The target is a thioredoxin family protein from Bacillaceae, possibly a single domain of it. The site is a mostly helical surface with a nonpolar centre and charged and polar edges.

Target sequence: MEIINDEKELSSMIKCDSRFIYFFTPMCGTCKLAHHFLTIVERLEMIPTIYTVDLNYVKSFADKWQIKSVPCLVYVHNGEVINKLYRFESVTNVYQFIENER

Starting binder: SFDLLDILKIIKAIIKYMKEIRKDKDSEDAEDLKILAKDLRDQVKEVKKEYKKEGGDDEIDEELEEVEDELDEEMAEVMEDLDDEG

The two are predicted to dock like this:
Amino acid sequence: MEIINDEKELSSMIKCDSRFIYFFTPMCGTCKLAHHFLTIVERLEMIPTIYTVDLNYVKSFADKWQIKSVPCLVYVHNGEVINKLYRFESVTNVYQFIENER
Amino acid sequence: SFDLLDILKIIKAIIKYMKEIRKDKDSEDAEDLKILAKDLRDQVKEVKKEYKKEGGDDEIDEELEEVEDELDEEMAEVMEDLDDEG
Repeated sequence: MEIINDEKELSSMIKCDSRFIYFFTPMCGTCKLAHHFLTIVERLEMIPTIYTVDLNYVKSFADKWQIKSVPCLVYVHNGEVINKLYRFESVTNVYQFIENER
Repeated sequence: SFDLLDILKIIKAIIKYMKEIRKDKDSEDAEDLKILAKDLRDQVKEVKKEYKKEGGDDEIDEELEEVEDELDEEMAEVMEDLDDEG
């Protein structure tokens, strides 16, 4: 997974194409497990790169994209939020979200 | 759609990931390994349940047996390593 913690870089990167953006905070107890799930899923064949963002560095996106809690995986297409995942229940659950959206 | 072969791929990926974490001998992830092991056990139960409904297939039987053998080995190692952590 690639790290983006700069608001301008994130804004530029999402303008075109489709992206999976994972939001977390260091104080989030369940975010470590969600990170493990995403790491495992990214190792599967033909999975797009997942970008990780500490929400504390991009607080304007929390309001703009209405991110209500972390962990949160967002699918964005050409700057527009298409869908969000809040419940990281299993590796399978995360994989299905990614496959259904892309 | 979601099918049995996709579940088996995910199980294999979890097993490989758990082996990598254990080889690194980083005790910081000990509790996370327990959570992954439980998730893996639950996934195997679901695979067996769905597979049992379909009555069997020789190719899938071979894949499932391989996965179960690898799971049993990895689960035993994970539980023993956690007992030895000081």

The binder laid its first two helices across the target's L33, H36, F37, I40, V91 and Y95, with K32, R43 and T92 around them. All structures and changes in binding described here were computed, and none was measured.

The D39Q mutant was expected to bind about as well as the starting design, which remained the current lead. In helix 2, D39 had rested on the target's S90. Glutamine kept that contact, reached F37 and hydrogen-bonded to the E89 backbone, with no net benefit.

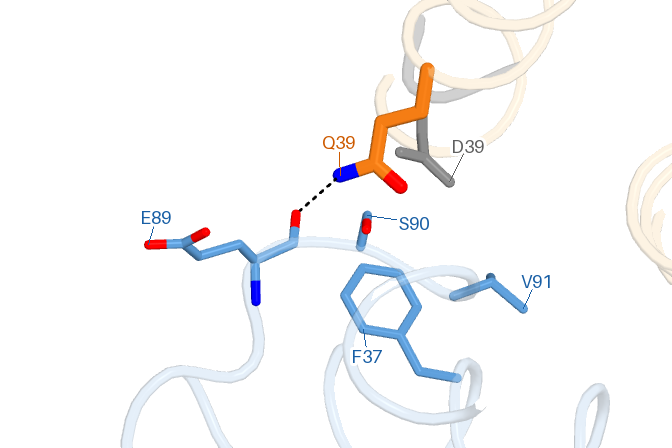
D39Q near target F37, E89, S90 and V91, with the old side chain gray, the new one orange and target residues blue. Each close-up shows one of several predicted models, with close polar atoms joined by dashes; only those that persist from model to model count as bonds in the text.

I10P/Y17K was expected to be a far weaker binder, and no reliable bound arrangement emerged. In helix 1, I10 had covered the target's V91 and Y95, while Y17 had spanned H36, T39, I40 and R43. Proline disrupts helices and lysine brings positive charge near R43, so either could have been responsible.

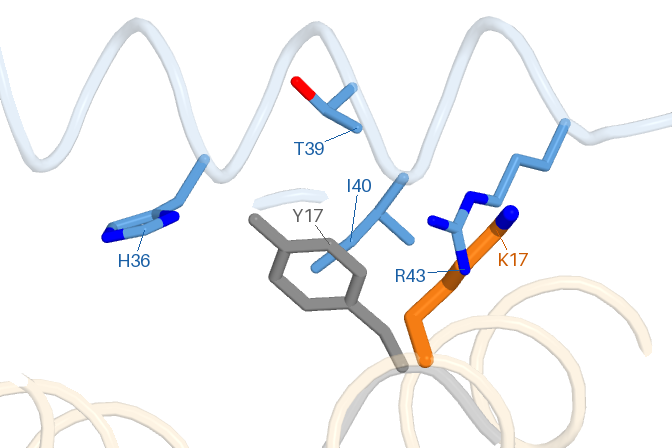
Y17K, laid onto the earlier design's pose, with target H36, T39, I40 and R43.

I10H alone was also expected to be a far weaker binder, again without a trustworthy pose. The polar imidazole probably could not replace isoleucine's hydrophobic fit against the target's V91 and Y95.

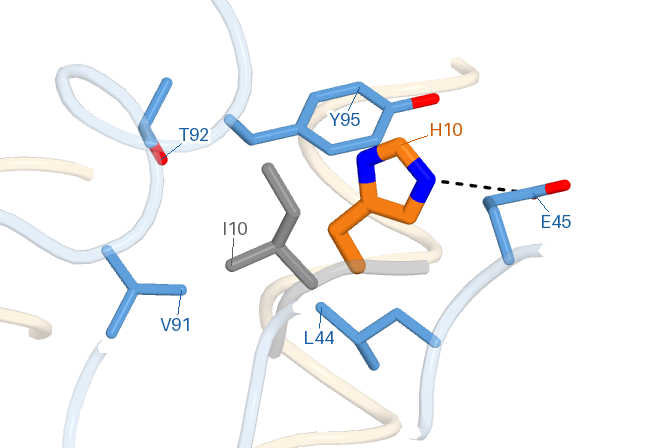
I10H with target L44, E45, V91, T92 and Y95.

With I14T, the design was expected to be a stronger binder, and it became the current lead. This helix 1 position had touched the target's I40 and V91, and threonine kept only I40. Binder D6 gained a hydrogen bond to the target's Y95, while binder F2 left T92. The smaller side chain may have let the helix settle differently.

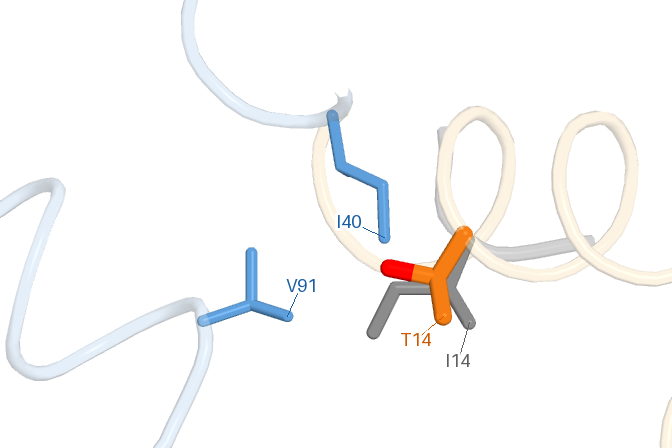
I14T beside target I40 and V91.

D32L left predicted binding essentially unchanged and was not kept. Leucine still lay against the target's H36 from helix 2 but lost the aspartate's hydrogen bond, suggesting that this bond was dispensable.

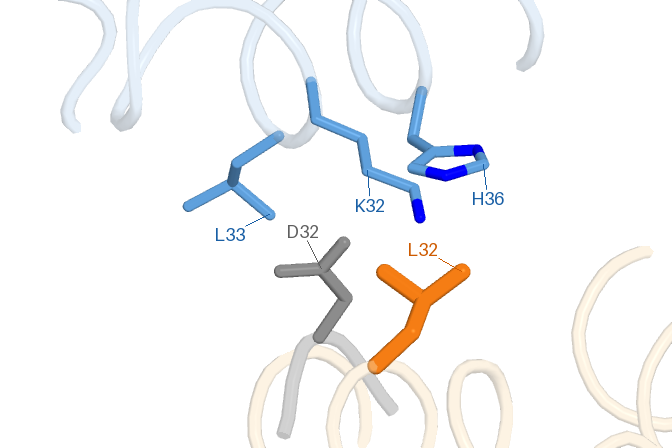
D32L with target K32, L33 and H36.

F2H/D6I was likewise expected to bind about as well as the current lead, and was set aside. In the N-terminal loop, F2 had only grazed the target's Q96, and histidine made no lasting contact. In helix 1, isoleucine stayed against the target's Y95 without the hydrogen bond D6 had made.

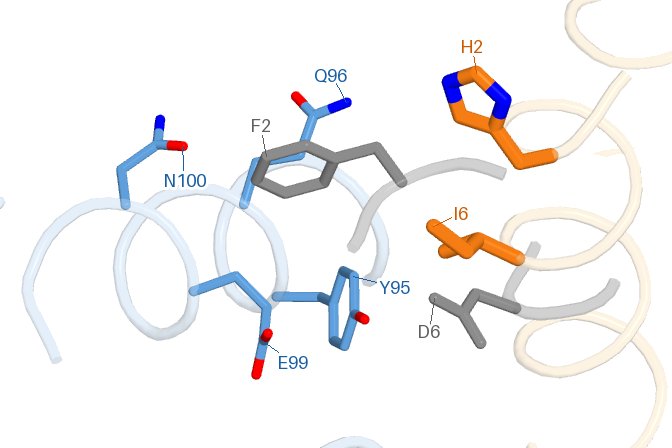
F2H/D6I with target Y95, Q96, E99 and N100.

The F2V/I11Y mutant was expected to be a stronger binder and took over as the current lead. Valine nestled against the target's T92 and Q96, whereas position 11 in helix 1 had no persistent target contact before or after. Helix 2 also changed partners: binder E28 formed a salt bridge with target K32, binder L33 met target H36, and binder L36 reached target I40, while binder D32 and I35 lost their contacts. Neither substitution was tested alone.

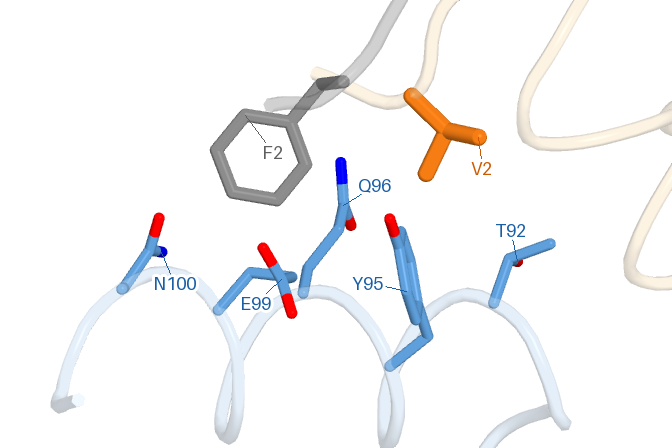
F2V with target T92, Y95, Q96, E99 and N100.

V2F/I7E was expected to be a weaker binder. The restored phenylalanine touched the target's T92, Y95 and Q96, but glutamate barely reached T92, where I7 had packed from helix 1. Binder L33, L36 and Q43 also lost some packing. Replacing a nonpolar contact with a charge may have hurt, though the reversion could have contributed.

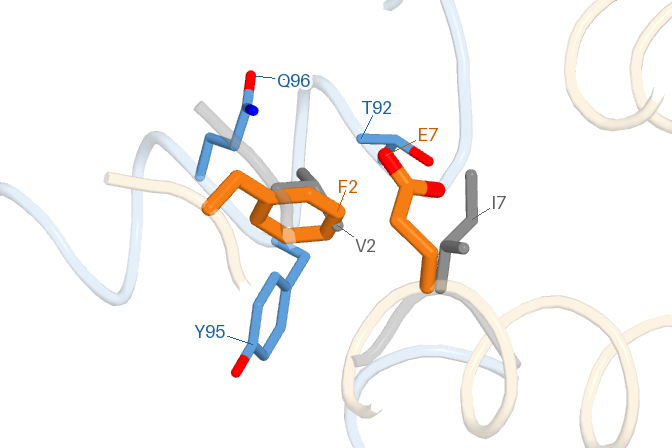
V2F/I7E with target T92, Y95 and Q96.

For E20W/D29L, the prediction was again a weaker binder. E20 in helix 1 had formed a salt bridge with the target's R43, and D29 in helix 2 had paired with K32 and hydrogen-bonded to H36. Tryptophan only brushed R43, and leucine only brushed H36. These basic edges seemed to prefer acidic partners, although the two losses could not be separated.

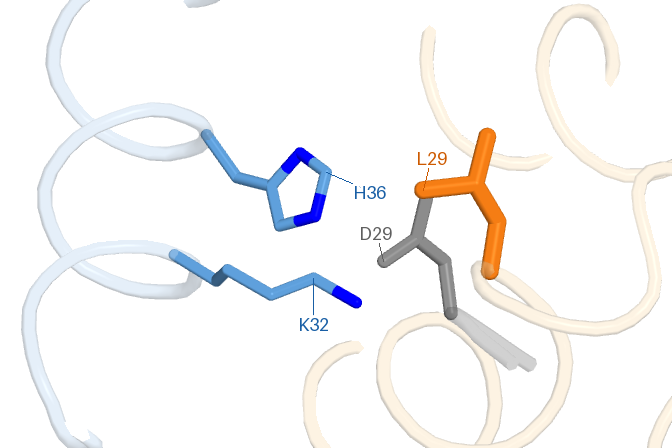
D29L with target K32 and H36.

Y17Q was expected to be a far weaker binder. Glutamine kept the hydrogen bond to the target's H36, added one to R43 and still touched T39 and I40. However, it lost the tyrosine's packing against H36 and R43, and binder I7 and Q43 no longer packed against target T92. The broad aromatic ring apparently mattered more than extra hydrogen bonding.

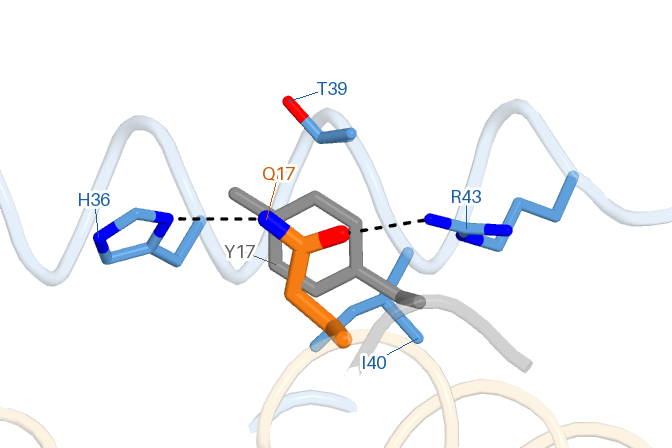
Y17Q with target H36, T39, I40 and R43.

The L36F mutant was expected to be a weaker binder. From helix 2, leucine had fitted among the target's L33, F37, I40 and V91. Phenylalanine traded V91 for H36, while packing at target T92 and binder E28's salt bridge disappeared. The ring was probably too bulky to seat in the same way.

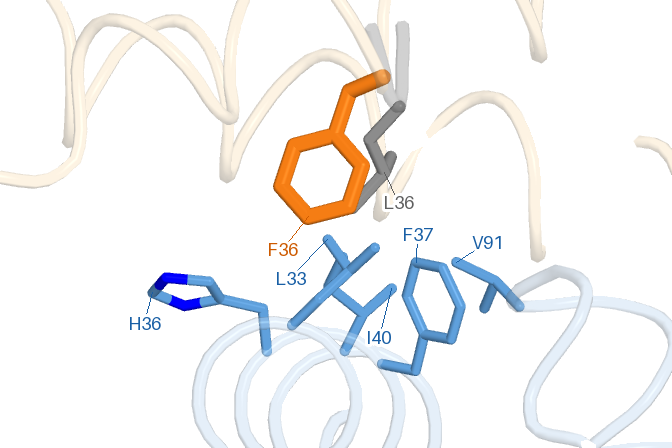
L36F among target L33, H36, F37, I40 and V91.

D26F was also expected to be a weaker binder. This loop aspartate had only skimmed the target's K32, and phenylalanine found no stable partner. Binder D29 lost its hydrogen bond to target H36, among other shifts. The aspartate may have supported the loop's shape or attracted K32 from a distance.

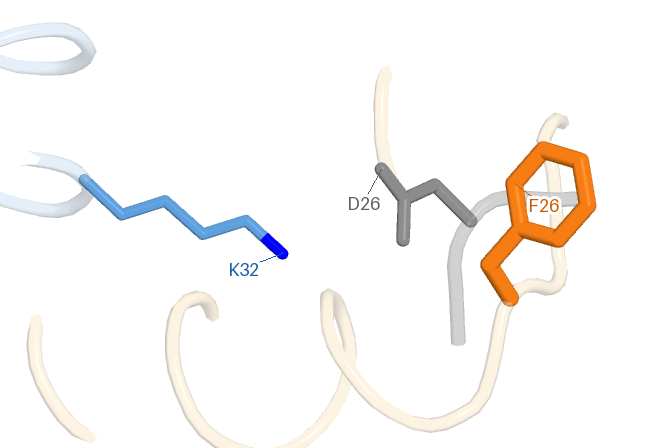
D26F near target K32.

K16D/M18I was expected to be a stronger binder and became the current lead. Both positions lie in helix 1. Residue 16 barely met the target's R43 before or after, residue 18 stayed out of steady contact, and binder D29 lost its hydrogen bond to target H36. The contacts did not explain the gain, though swapping a positive charge for a negative one near R43 may have helped.

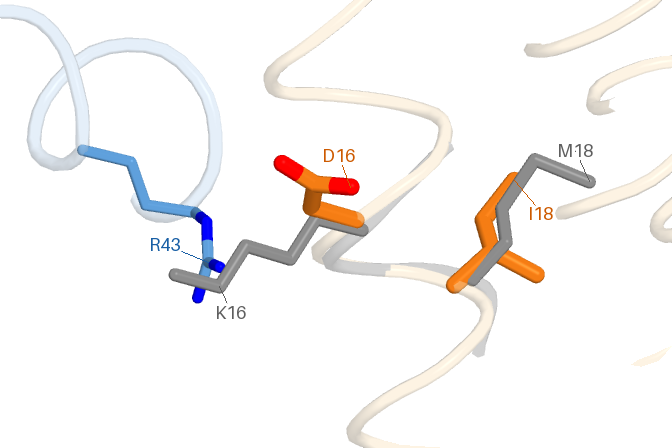
K16D/M18I with target R43.

L36V/D39N was expected to be a weaker binder. Valine gave up leucine's contacts with the target's L33, F37, I40 and V91, touching only H36. Asparagine hydrogen-bonded to the target's E89 backbone and sat more closely on S90 than aspartate had. Valine was plausibly too short for the hydrophobic patch, but its effect was not isolated.

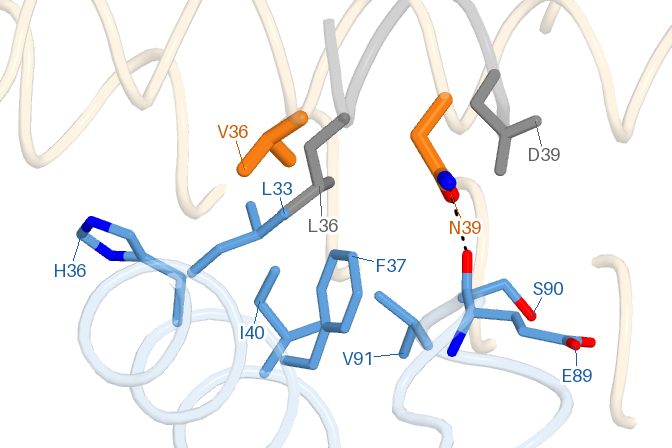
L36V/D39N with target L33, H36, F37, I40, E89, S90 and V91.

E20D/D39N, too, was expected to be a weaker binder. The shorter acid kept the salt bridge with the target's R43, and asparagine again bonded to the E89 backbone. Meanwhile, binder L36 lost target V91 and binder I7 lost T92. Either substitution might have shifted the helices.

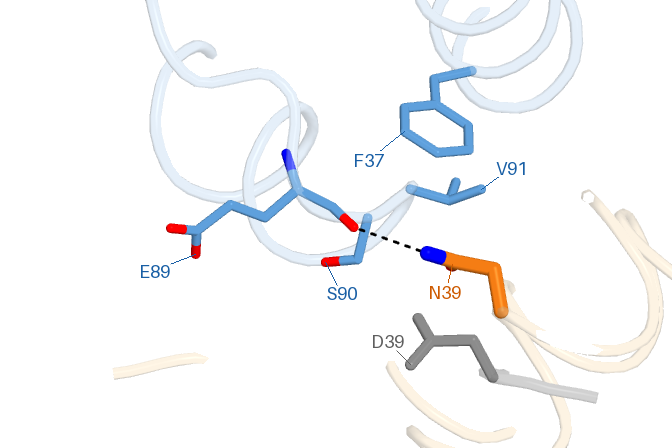
D39N with target F37, E89, S90 and V91.

The Q43D/M79E mutant was expected to be a far weaker binder. In helix 2, aspartate kept glutamine's hydrogen bond to the target's T92 but lost its packing, and binder I7, L33 and L36 also shed contacts. Position 79 in helix 3 had no steady target contact with either residue, so any harm there was probably indirect, perhaps through the fold.

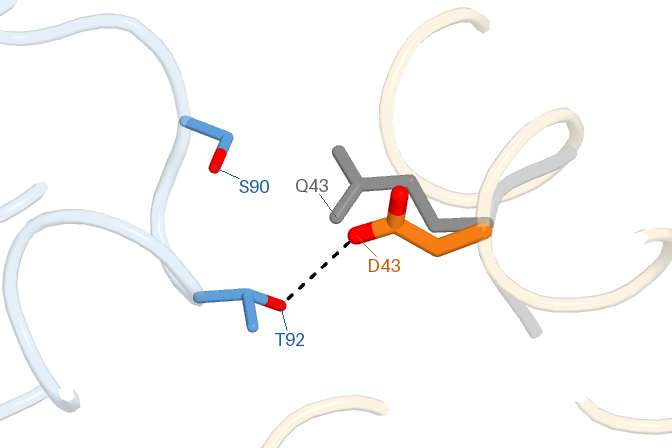
Q43D with target S90 and T92.

The best design overall carried F2V/I11Y/I14T/K16D/M18I. It had a confidently modelled interface and was expected to be a far stronger binder than the starting design.

Final binder: SVDLLDILKIYKATIDYIKEIRKDKDSEDAEDLKILAKDLRDQVKEVKKEYKKEGGDDEIDEELEEVEDELDEEMAEVMEDLDDEG

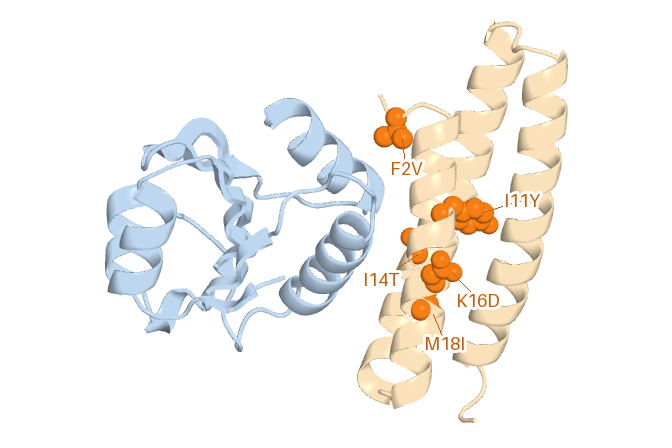
The final complex, with the target pale blue, the binder pale orange and the side chains that differ from the start as orange spheres.

For this target, the predictions favored a closely fitted nonpolar centre. That meant isoleucine at binder position 10 against target V91, T92 and Y95, tyrosine at 17 across H36, T39, I40 and R43, and leucine at 36 among L33, F37, I40 and V91. At binder position 14, the smaller threonine was preferred beside target I40. Paired substitutions gave less certain support for binder I7 and Q43 against target T92, a valine at position 2, and the acidic E20 and D29 opposite target R43 and K32.

The predictions argued against histidine or proline at binder position 10, losing the ring at 17, making 36 bulkier or probably shorter, and placing phenylalanine at loop position 26. Added hydrogen bonds from binder positions 17 and 39 brought no predicted gain, and those from 6 and 32 appeared expendable.